Mutating a minibinder against a Lachnospiraceae XRE family regulator

The target is an XRE family transcriptional regulator from Lachnospiraceae, possibly a single domain of it.

Target sequence: MVGKMPEFKDMLKYFRIKEGLSQSELAEKLGMSASRISMYEVGKREPDFESEEKIADFFNTDLNTLRGRDVETNSNKISDPDIRRIQRAREKMSEQEKSKMMKILEASFDDYFGDDFIDEDND

Starting binder sequence: SKKRLEKFRKELEEADNPKTKLGVLAVATLILKYNPGIEEFEELAEEMIKQAEKMKKEPGVDDEQKDFADFLIRILKAALKKHKESQ

This is the structural model for those sequences.
């Protein structure tokens, strides 16, 4: 039916089909059940924030695009897919690895290092 | 001056964990991307590309890490090209 605004369920299905994935294949890649993906796509369940971020990261998109919002120009959003991919990579690091990383960054880039560079600066 | 580049190179060489090195390169790539006026921009970008290429050839680096290194290299090359065009 034409005229319905896209929602998360519609965007999830769009991105899944665009990547050529079945619901089961997407579920496997996200570490979720196929039933969970199916319920998201029919609108019977909504993801929590963590799950939504995981899905956005998998498709290299931002939360607003995934939510069906037209928001490419709004400044207070996670808009840079490069930042999102880098944040996901940091989540896979141990605390020891993160500590070493930060030590190096502070030694070399202390005048530029800070909350201003990364989306978590959106206070 | 050469202090930032030399310090960065030295610190990166002392990090022997691929995940730590990739993390440093990733955050430094964002610093360069969003700070086109940083001193030694071109030298830093070129050094970071060199380090990422070198990492792809090291033992113990898996395919996901190599793909991530390639991702950073693409960003750095684009940033370097823009910087050279704007100078």
């Amino acid at each position: 039916m034409v005229g319905k605004m896209p929602e998360f369920k519609d965007m999830l299905k769009y991105f899944r089909i665009k990547e050529g994935l079945s619901q089961s294949e997407l579920a496997e890649k996200l570490g979720m059940s196929a039933s969970r993906i199916s319920m998201y796509e029919v609108g019977k369940r909504e993801p929590d924030f963590e799950s939504e971020e995981k899905i956005a990261d998998f498709f290299n998109t931002d939360l607003n695009t995934l939510r069906g919002r037209d928001v490419e120009t709004n400044s207070n959003k996670i808009s840079d897919p490069d930042i999102r991919r880098i944040q996901r990579a940091r989540e896979k690091m141990s605390e020891q690895e993160k500590s070493k990383m930060m030590k190096i960054l502070e030694a070399s880039f202390d005048d530029y290092f800070g909350d201003d560079f990364i989306d978590e600066d959106n206070d | 001056s050469k202090k930032r580049l030399e310090k960065f190179r030295k610190e990166l060489e002392e990090a022997d964990n691929p995940k730590t090195k990739l993390g440093v390169l990733a955050v430094a790539t964002l610093i360069l991307k969003y700070n086109p006026g940083i001193e030694e921009f071109e030298e830093l970008a070129e050094e970071m590309i060199k380090q990422a290429e070198k990492m792809k050839k090291e033992p113990g680096v898996d395919d996901e890490q190599k793909d991530f290194a390639d991702f950073l290299i693409r960003i750095l090359k684009a940033a370097l090209k823009k910087h050279k065009e704007s100078q």

Every structure and every verdict on binding here comes from computation, not measurement.

Q: In the starting design, our initial template, Phe71 of helix 4 lies against the target's Asp82, Arg85 and Ile86. How does F71A alter the predicted interaction?

A: The predicted interaction is diminished, so the template stays. Ala71 reaches only Arg85. A methyl group probably leaves bare much of the surface that the ring covered.

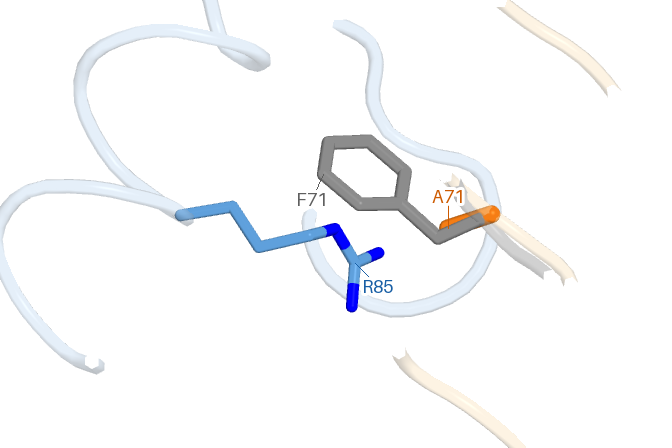
F71A near the target's Arg85, with the old binder laid onto the new pose, the old side chain gray, the new one orange and target residues blue. Throughout, dashed lines are the polar contacts of just the one model drawn; only those that persist from model to model count as bonds in the text.

Q: The binder's Ile31, in helix 2, nestles against the target's Phe109 and Tyr112. What does I31K do to predicted affinity?

A: Predicted affinity decreases sharply, and the mutation is dropped. The mutant has no reliable bound arrangement to inspect, but burying a charge against these aromatic rings is likely costly.

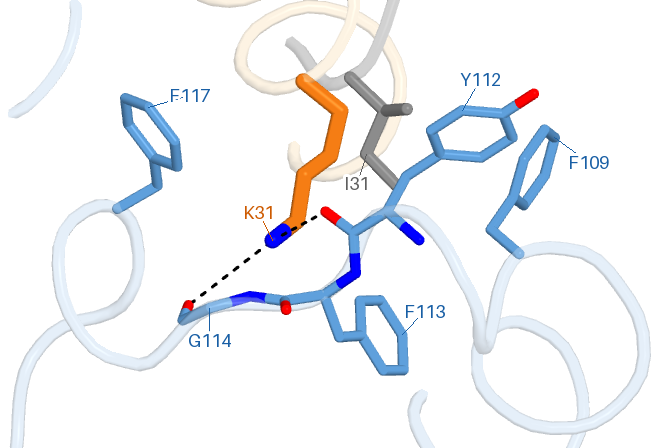
I31K with the target's Phe109, Tyr112, Phe113 and Phe117.

Q: Back to the binder's Phe71, resting on the target's Asp82, Arg85 and Ile86. Predicted gain, loss or no change from F71W?

A: Essentially no change is predicted, and Phe71 stays. Tryptophan covers the same residues, while the binder's Leu72 loses touch with Ile86. Together with the alanine result, this suggests that a broad side chain matters here and either ring will do.

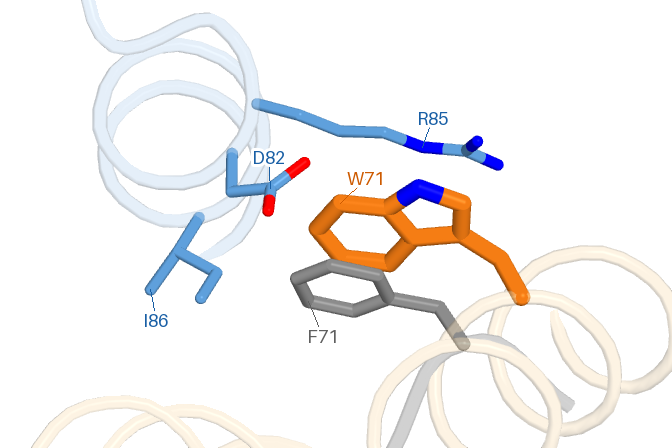
F71W with the target's Asp82, Arg85 and Ile86.

Q: How does I31W, replacing the binder's isoleucine beside the target's Phe109 and Tyr112, alter the modelled interaction?

A: The modelled interaction is greatly diminished, so Ile31 stays. Again the binder cannot be placed with confidence. Since both lysine and tryptophan fare badly, the site seems to need a side chain that is compact as well as nonpolar.

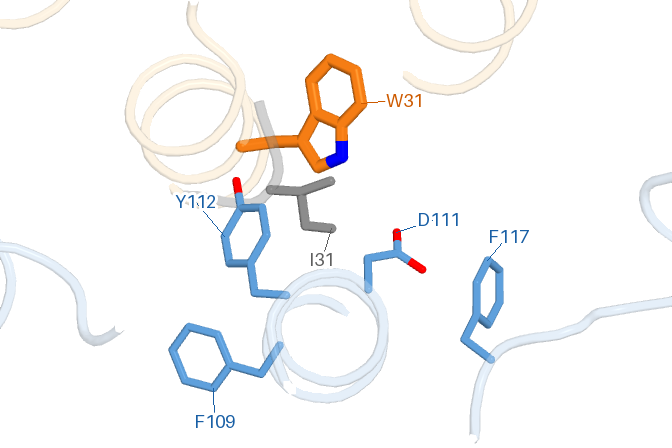
I31W with the target's Phe109, Asp111, Tyr112 and Phe117.

Q: Glu11, in the binder's helix 1, touches the target's Ile104 and Ala107. What is the effect of E11K on computed affinity?

A: There is no discernible effect on computed affinity, and the template stands. Lys11 keeps only Ala107. Nearby, the binder's Asp16 and Lys19 form salt bridges with the target's Lys100 and Glu97, while its Asn17 loses a hydrogen bond to Glu97. The sign of the charge at position 11 appears to matter little.

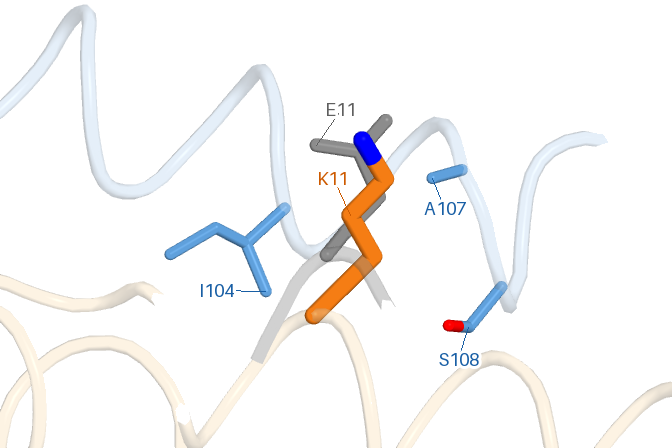
E11K with the target's Ile104, Ala107 and Ser108.

Q: Ile38, in a binder loop, leans on the target's Phe109 and Tyr112. Is I38F a predicted gain, loss or no change?

A: No real change is predicted, so Ile38 remains. Phe38 meets the same rings. This loop position may have more room for a bulky hydrophobic group than position 31 does.

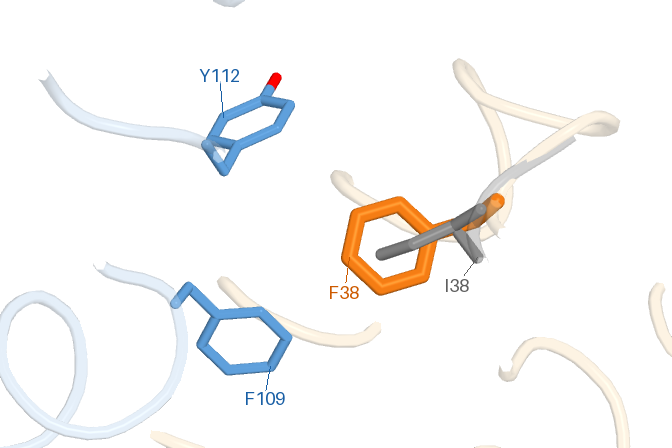
I38F with the target's Phe109 and Tyr112, the old binder laid onto the new pose.

Q: Tyr34, in the binder's helix 2, touches the target's Ile83 and hydrogen bonds to its Asp80. How does Y34F alter the predicted interaction?

A: It leaves the predicted interaction about the same, and Tyr34 is kept. The ring still meets Ile83, but the hydrogen bond goes with the hydroxyl. That bond may be worth little because water can satisfy both partners.

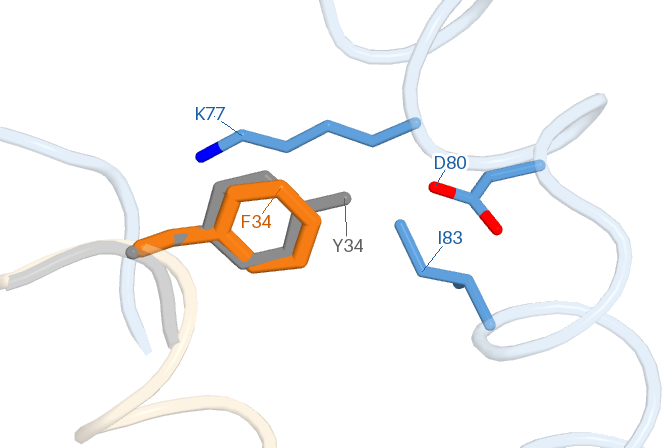
Y34F with the target's Lys77, Asp80 and Ile83, the old binder laid onto the new pose.

Q: The binder's Thr20, in helix 2, sits against the target's Lys100 and Met101. What does T20V do to predicted affinity?

A: Predicted affinity increases, and this mutant becomes the template. Val20 keeps those neighbors and adds the target's Glu97. Valine is shaped like threonine with a methyl in place of the hydroxyl, which probably suits the methionine and the carbon stems of the charged residues.

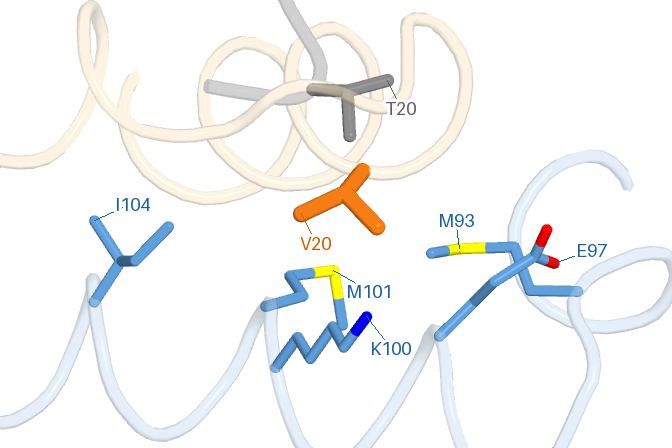
T20V with the target's Met93, Glu97, Lys100, Met101 and Ile104.

Q: Asn35, in a binder loop, touches the target's Tyr112. Predicted gain, loss or no change from N35Y?

A: No change to speak of is predicted, so the T20V template stays. Tyr35 also touches only Tyr112, and its larger ring finds no new partner.

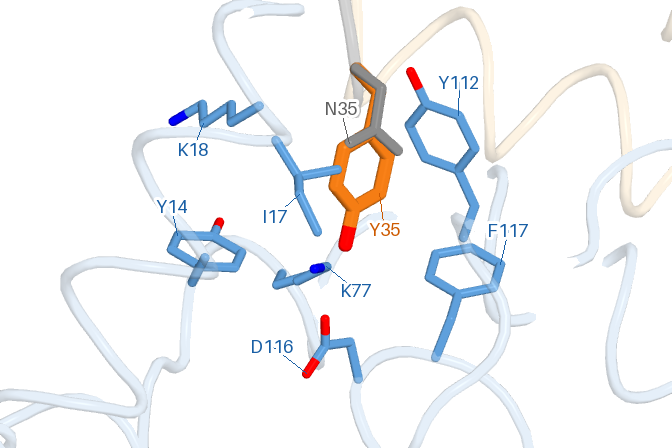
N35Y with the target's Lys77, Tyr112, Asp116 and Phe117, the old binder laid onto the new pose.

Q: Val27, in the binder's helix 2, contacts only the target's Leu105. How does V27Y alter the modelled interaction?

A: The modelled interaction is enhanced, and the template now carries T20V+V27Y. Tyr27 reaches the target's Ile86, Arg90, Met101, Leu105, Phe117 and Ile118, and hydrogen bonds to the backbone of Phe117. It seems to fill a largely hydrophobic hollow that valine left open, though the shares of the ring and the hydroxyl are not separated.

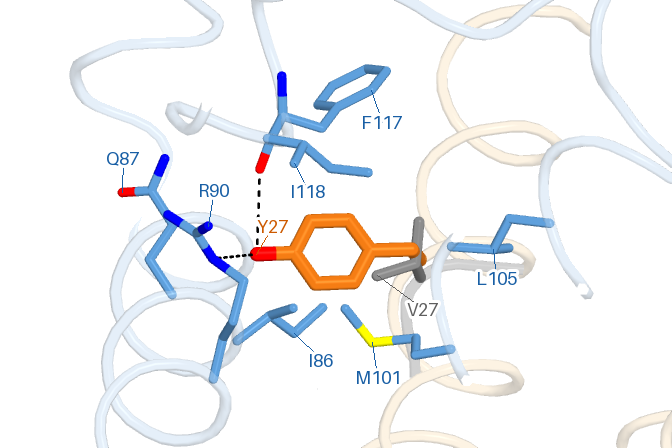
V27Y with the target's Ile86, Arg90, Met101, Leu105, Phe117 and Ile118.

Q: The binder's Asn35 still rests against the target's Tyr112. What is the effect of N35F on computed affinity?

A: Computed affinity shows no discernible shift, and Asn35 stays. Phe35 keeps Tyr112 and adds the target's Phe117. Neither aromatic replacement helps, perhaps because this loop position is too exposed to reward one.

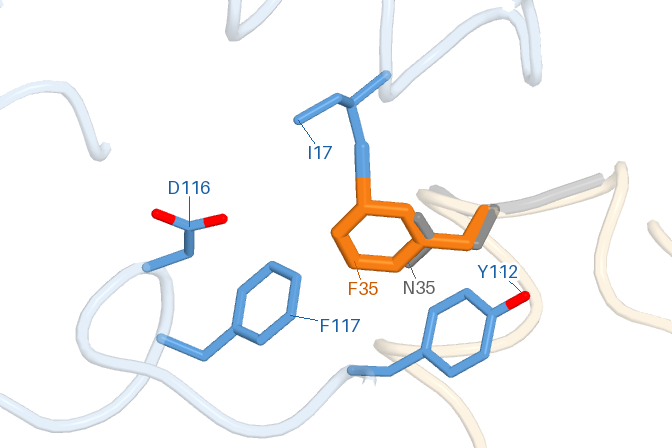
N35F with the target's Tyr112, Asp116 and Phe117, the old binder laid onto the new pose.

Q: Gly23, in the binder's helix 2, only grazes the target's Met101. Is G23M a predicted gain, loss or no change?

A: No clear change is predicted, so glycine remains. Met23 reaches the target's Ile86, Ala89, Arg90, Met93 and Met101, but the binder's Phe68 and Leu72 lose contact with Ile86. The new packing may simply be traded for old.

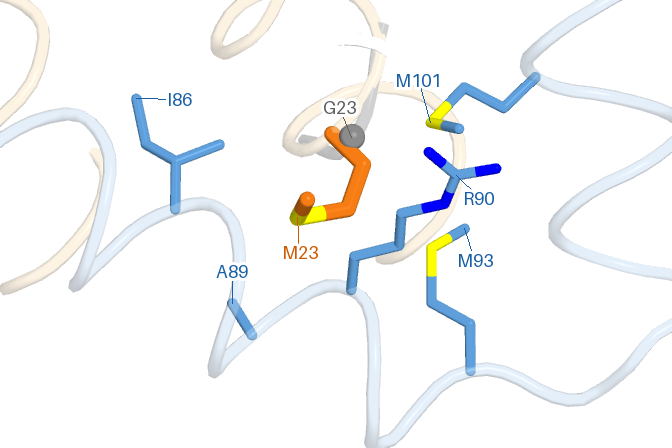
G23M with the target's Ile86, Ala89, Arg90, Met93 and Met101.

Q: Gln65, in the binder's helix 4, has no lasting contact with the target. How does Q65W alter the predicted interaction?

A: The predicted interaction is essentially unaltered, and the template is unchanged. Trp65 touches the target's Ala89, while the binder's Asp67 loses its salt bridge to the target's Arg85. A small patch at the edge of the interface probably has little to offer.

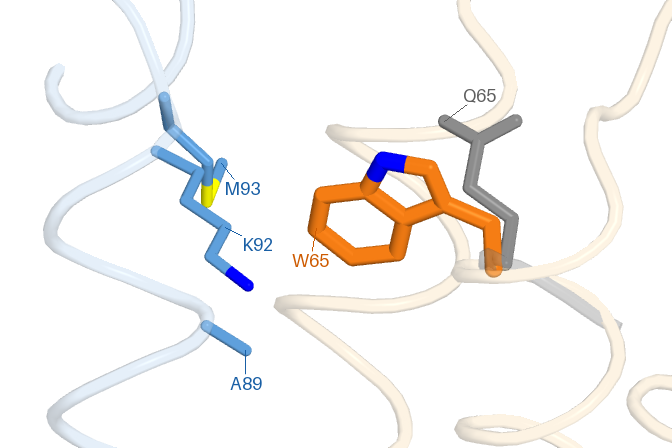
Q65W with the target's Ala89, Lys92 and Met93, the old binder laid onto the new pose.

Q: Return to the binder's loop residue Ile38, beside the target's Phe109 and Tyr112. What does I38D do to predicted affinity?

A: Predicted affinity decreases, so Ile38 is retained. Asp38 hydrogen bonds to Tyr112 but gives up the packing against both rings, and the binder's Leu44 also loses Phe109. Isoleucine and phenylalanine both serve here, which suggests that nonpolar cover is worth more than this hydrogen bond.

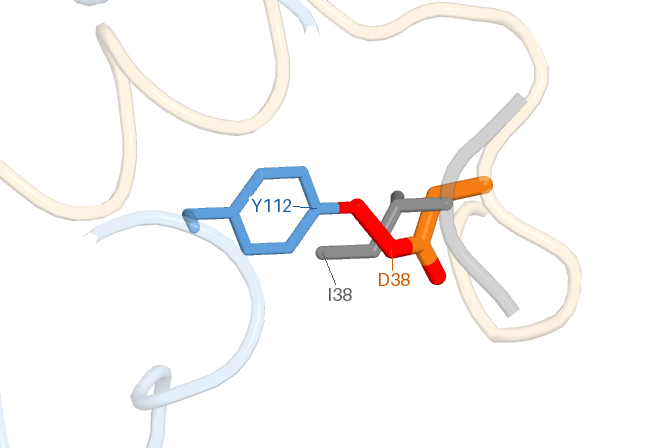
I38D with the target's Tyr112, the old binder laid onto the new pose.

Q: Ile75, in the binder's helix 4, lies against the target's Asp82. Predicted gain, loss or no change from I75K?

A: No appreciable change is predicted, and Ile75 stays. Lys75 still lies along Asp82 and now forms a salt bridge with it, while the binder's Asp67 loses its bridge to the target's Arg85. Lysine's long carbon stem may stand in for isoleucine, with no net benefit from the charge.

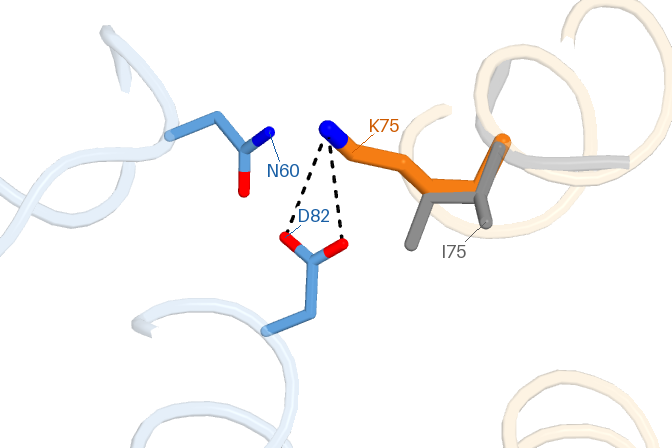
I75K with the target's Asn60 and Asp82, the old binder laid onto the new pose.

Q: The binder's Phe68, in helix 4, covers the target's Arg85, Ile86 and Ala89. How does F68V alter the modelled interaction?

A: The modelled interaction is greatly diminished, and the mutation is discarded. Val68 makes no consistent contact with the target, and the binder's Phe71 slips off Ile86 as well. Valine is hydrophobic but probably too short to seat helix 4 against this surface.

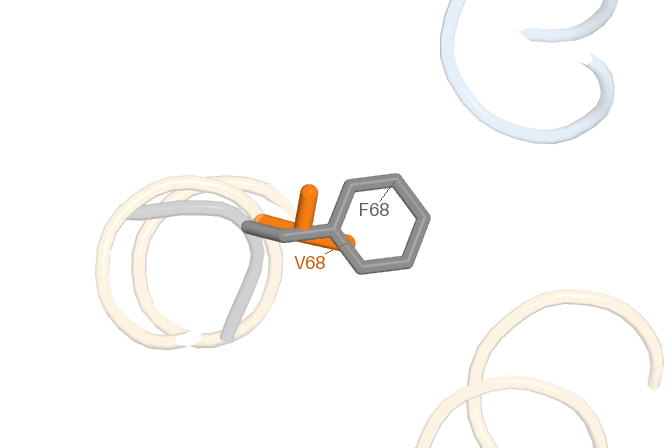
F68V, with the old binder laid onto the new pose.

Q: Lys7, in the binder's helix 1, touches the target's Ala107. What is the effect of K7E on computed affinity?

A: There is no discernible effect on computed affinity, so Lys7 remains. Glu7 only brushes the target's Ala107 and Ser108. Neither is charged, which may explain why the reversal is tolerated.

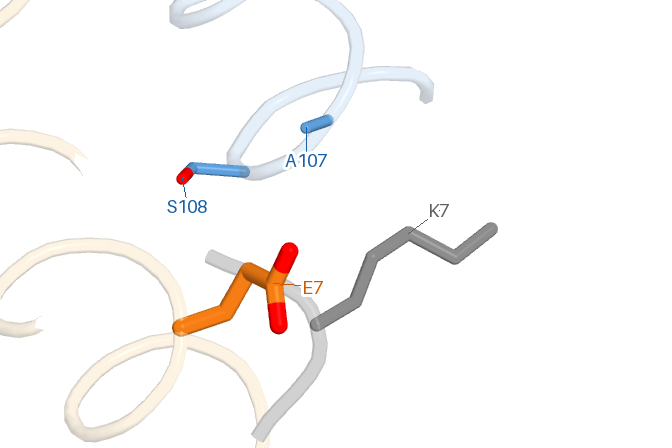
K7E with the target's Ala107 and Ser108.

Q: Once more, the binder's Ile75 lies against the target's Asp82. Is I75N a predicted gain, loss or no change?

A: A loss is predicted, and the template holds. Asn75 scarcely reaches Asp82, and the binder's Tyr34 loses its contacts with the target's Lys77 and Asp80. Isoleucine and lysine both stay against Asp82, so the short, polar asparagine probably offers too little packing surface.

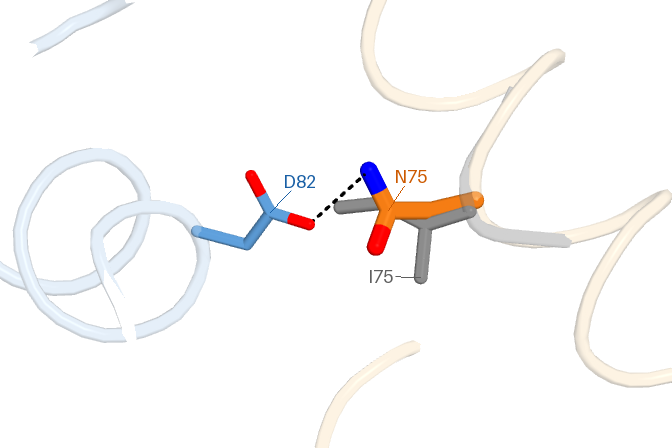
I75N with the target's Asp82, the old binder laid onto the new pose.

The best design is T20V+V27Y. It is predicted to bind far better than the starting design, with a confidently modelled interface.

Final binder sequence: SKKRLEKFRKELEEADNPKVKLGVLAYATLILKYNPGIEEFEELAEEMIKQAEKMKKEPGVDDEQKDFADFLIRILKAALKKHKESQ

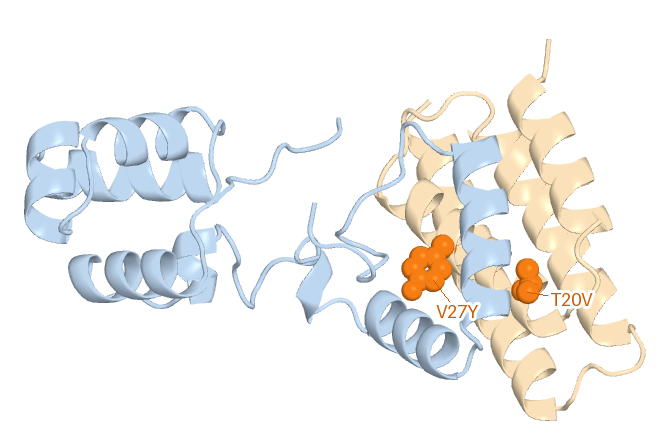
The whole final complex, with the target pale blue, the binder pale orange and the side chains that differ from the start as orange spheres.

For this target, the predictions favor well-fitted, mostly hydrophobic side chains on the binder's helices 2 and 4. In helix 2, they favor valine over threonine at position 20, against the target's Met101, and tyrosine at 27, reaching between the target's Ile86, Leu105 and Phe117. The target's Phe109 and Tyr112 are best met by a compact isoleucine at binder position 31 and a nonpolar residue at 38. In helix 4, the predictions favor large rings at 68 and 71 over the target's Arg85 and Ile86, and isoleucine or lysine at 75 against its Asp82.

They weigh against lysine or tryptophan at binder position 31, aspartate at 38, small side chains at 68 or 71, and asparagine at 75. Charge reversals at 7 and 11, removal of the hydroxyl at 34, and extra bulk at 23, 35 and 65 make little difference to predicted binding, so a new contact is not in itself a sign of a better design.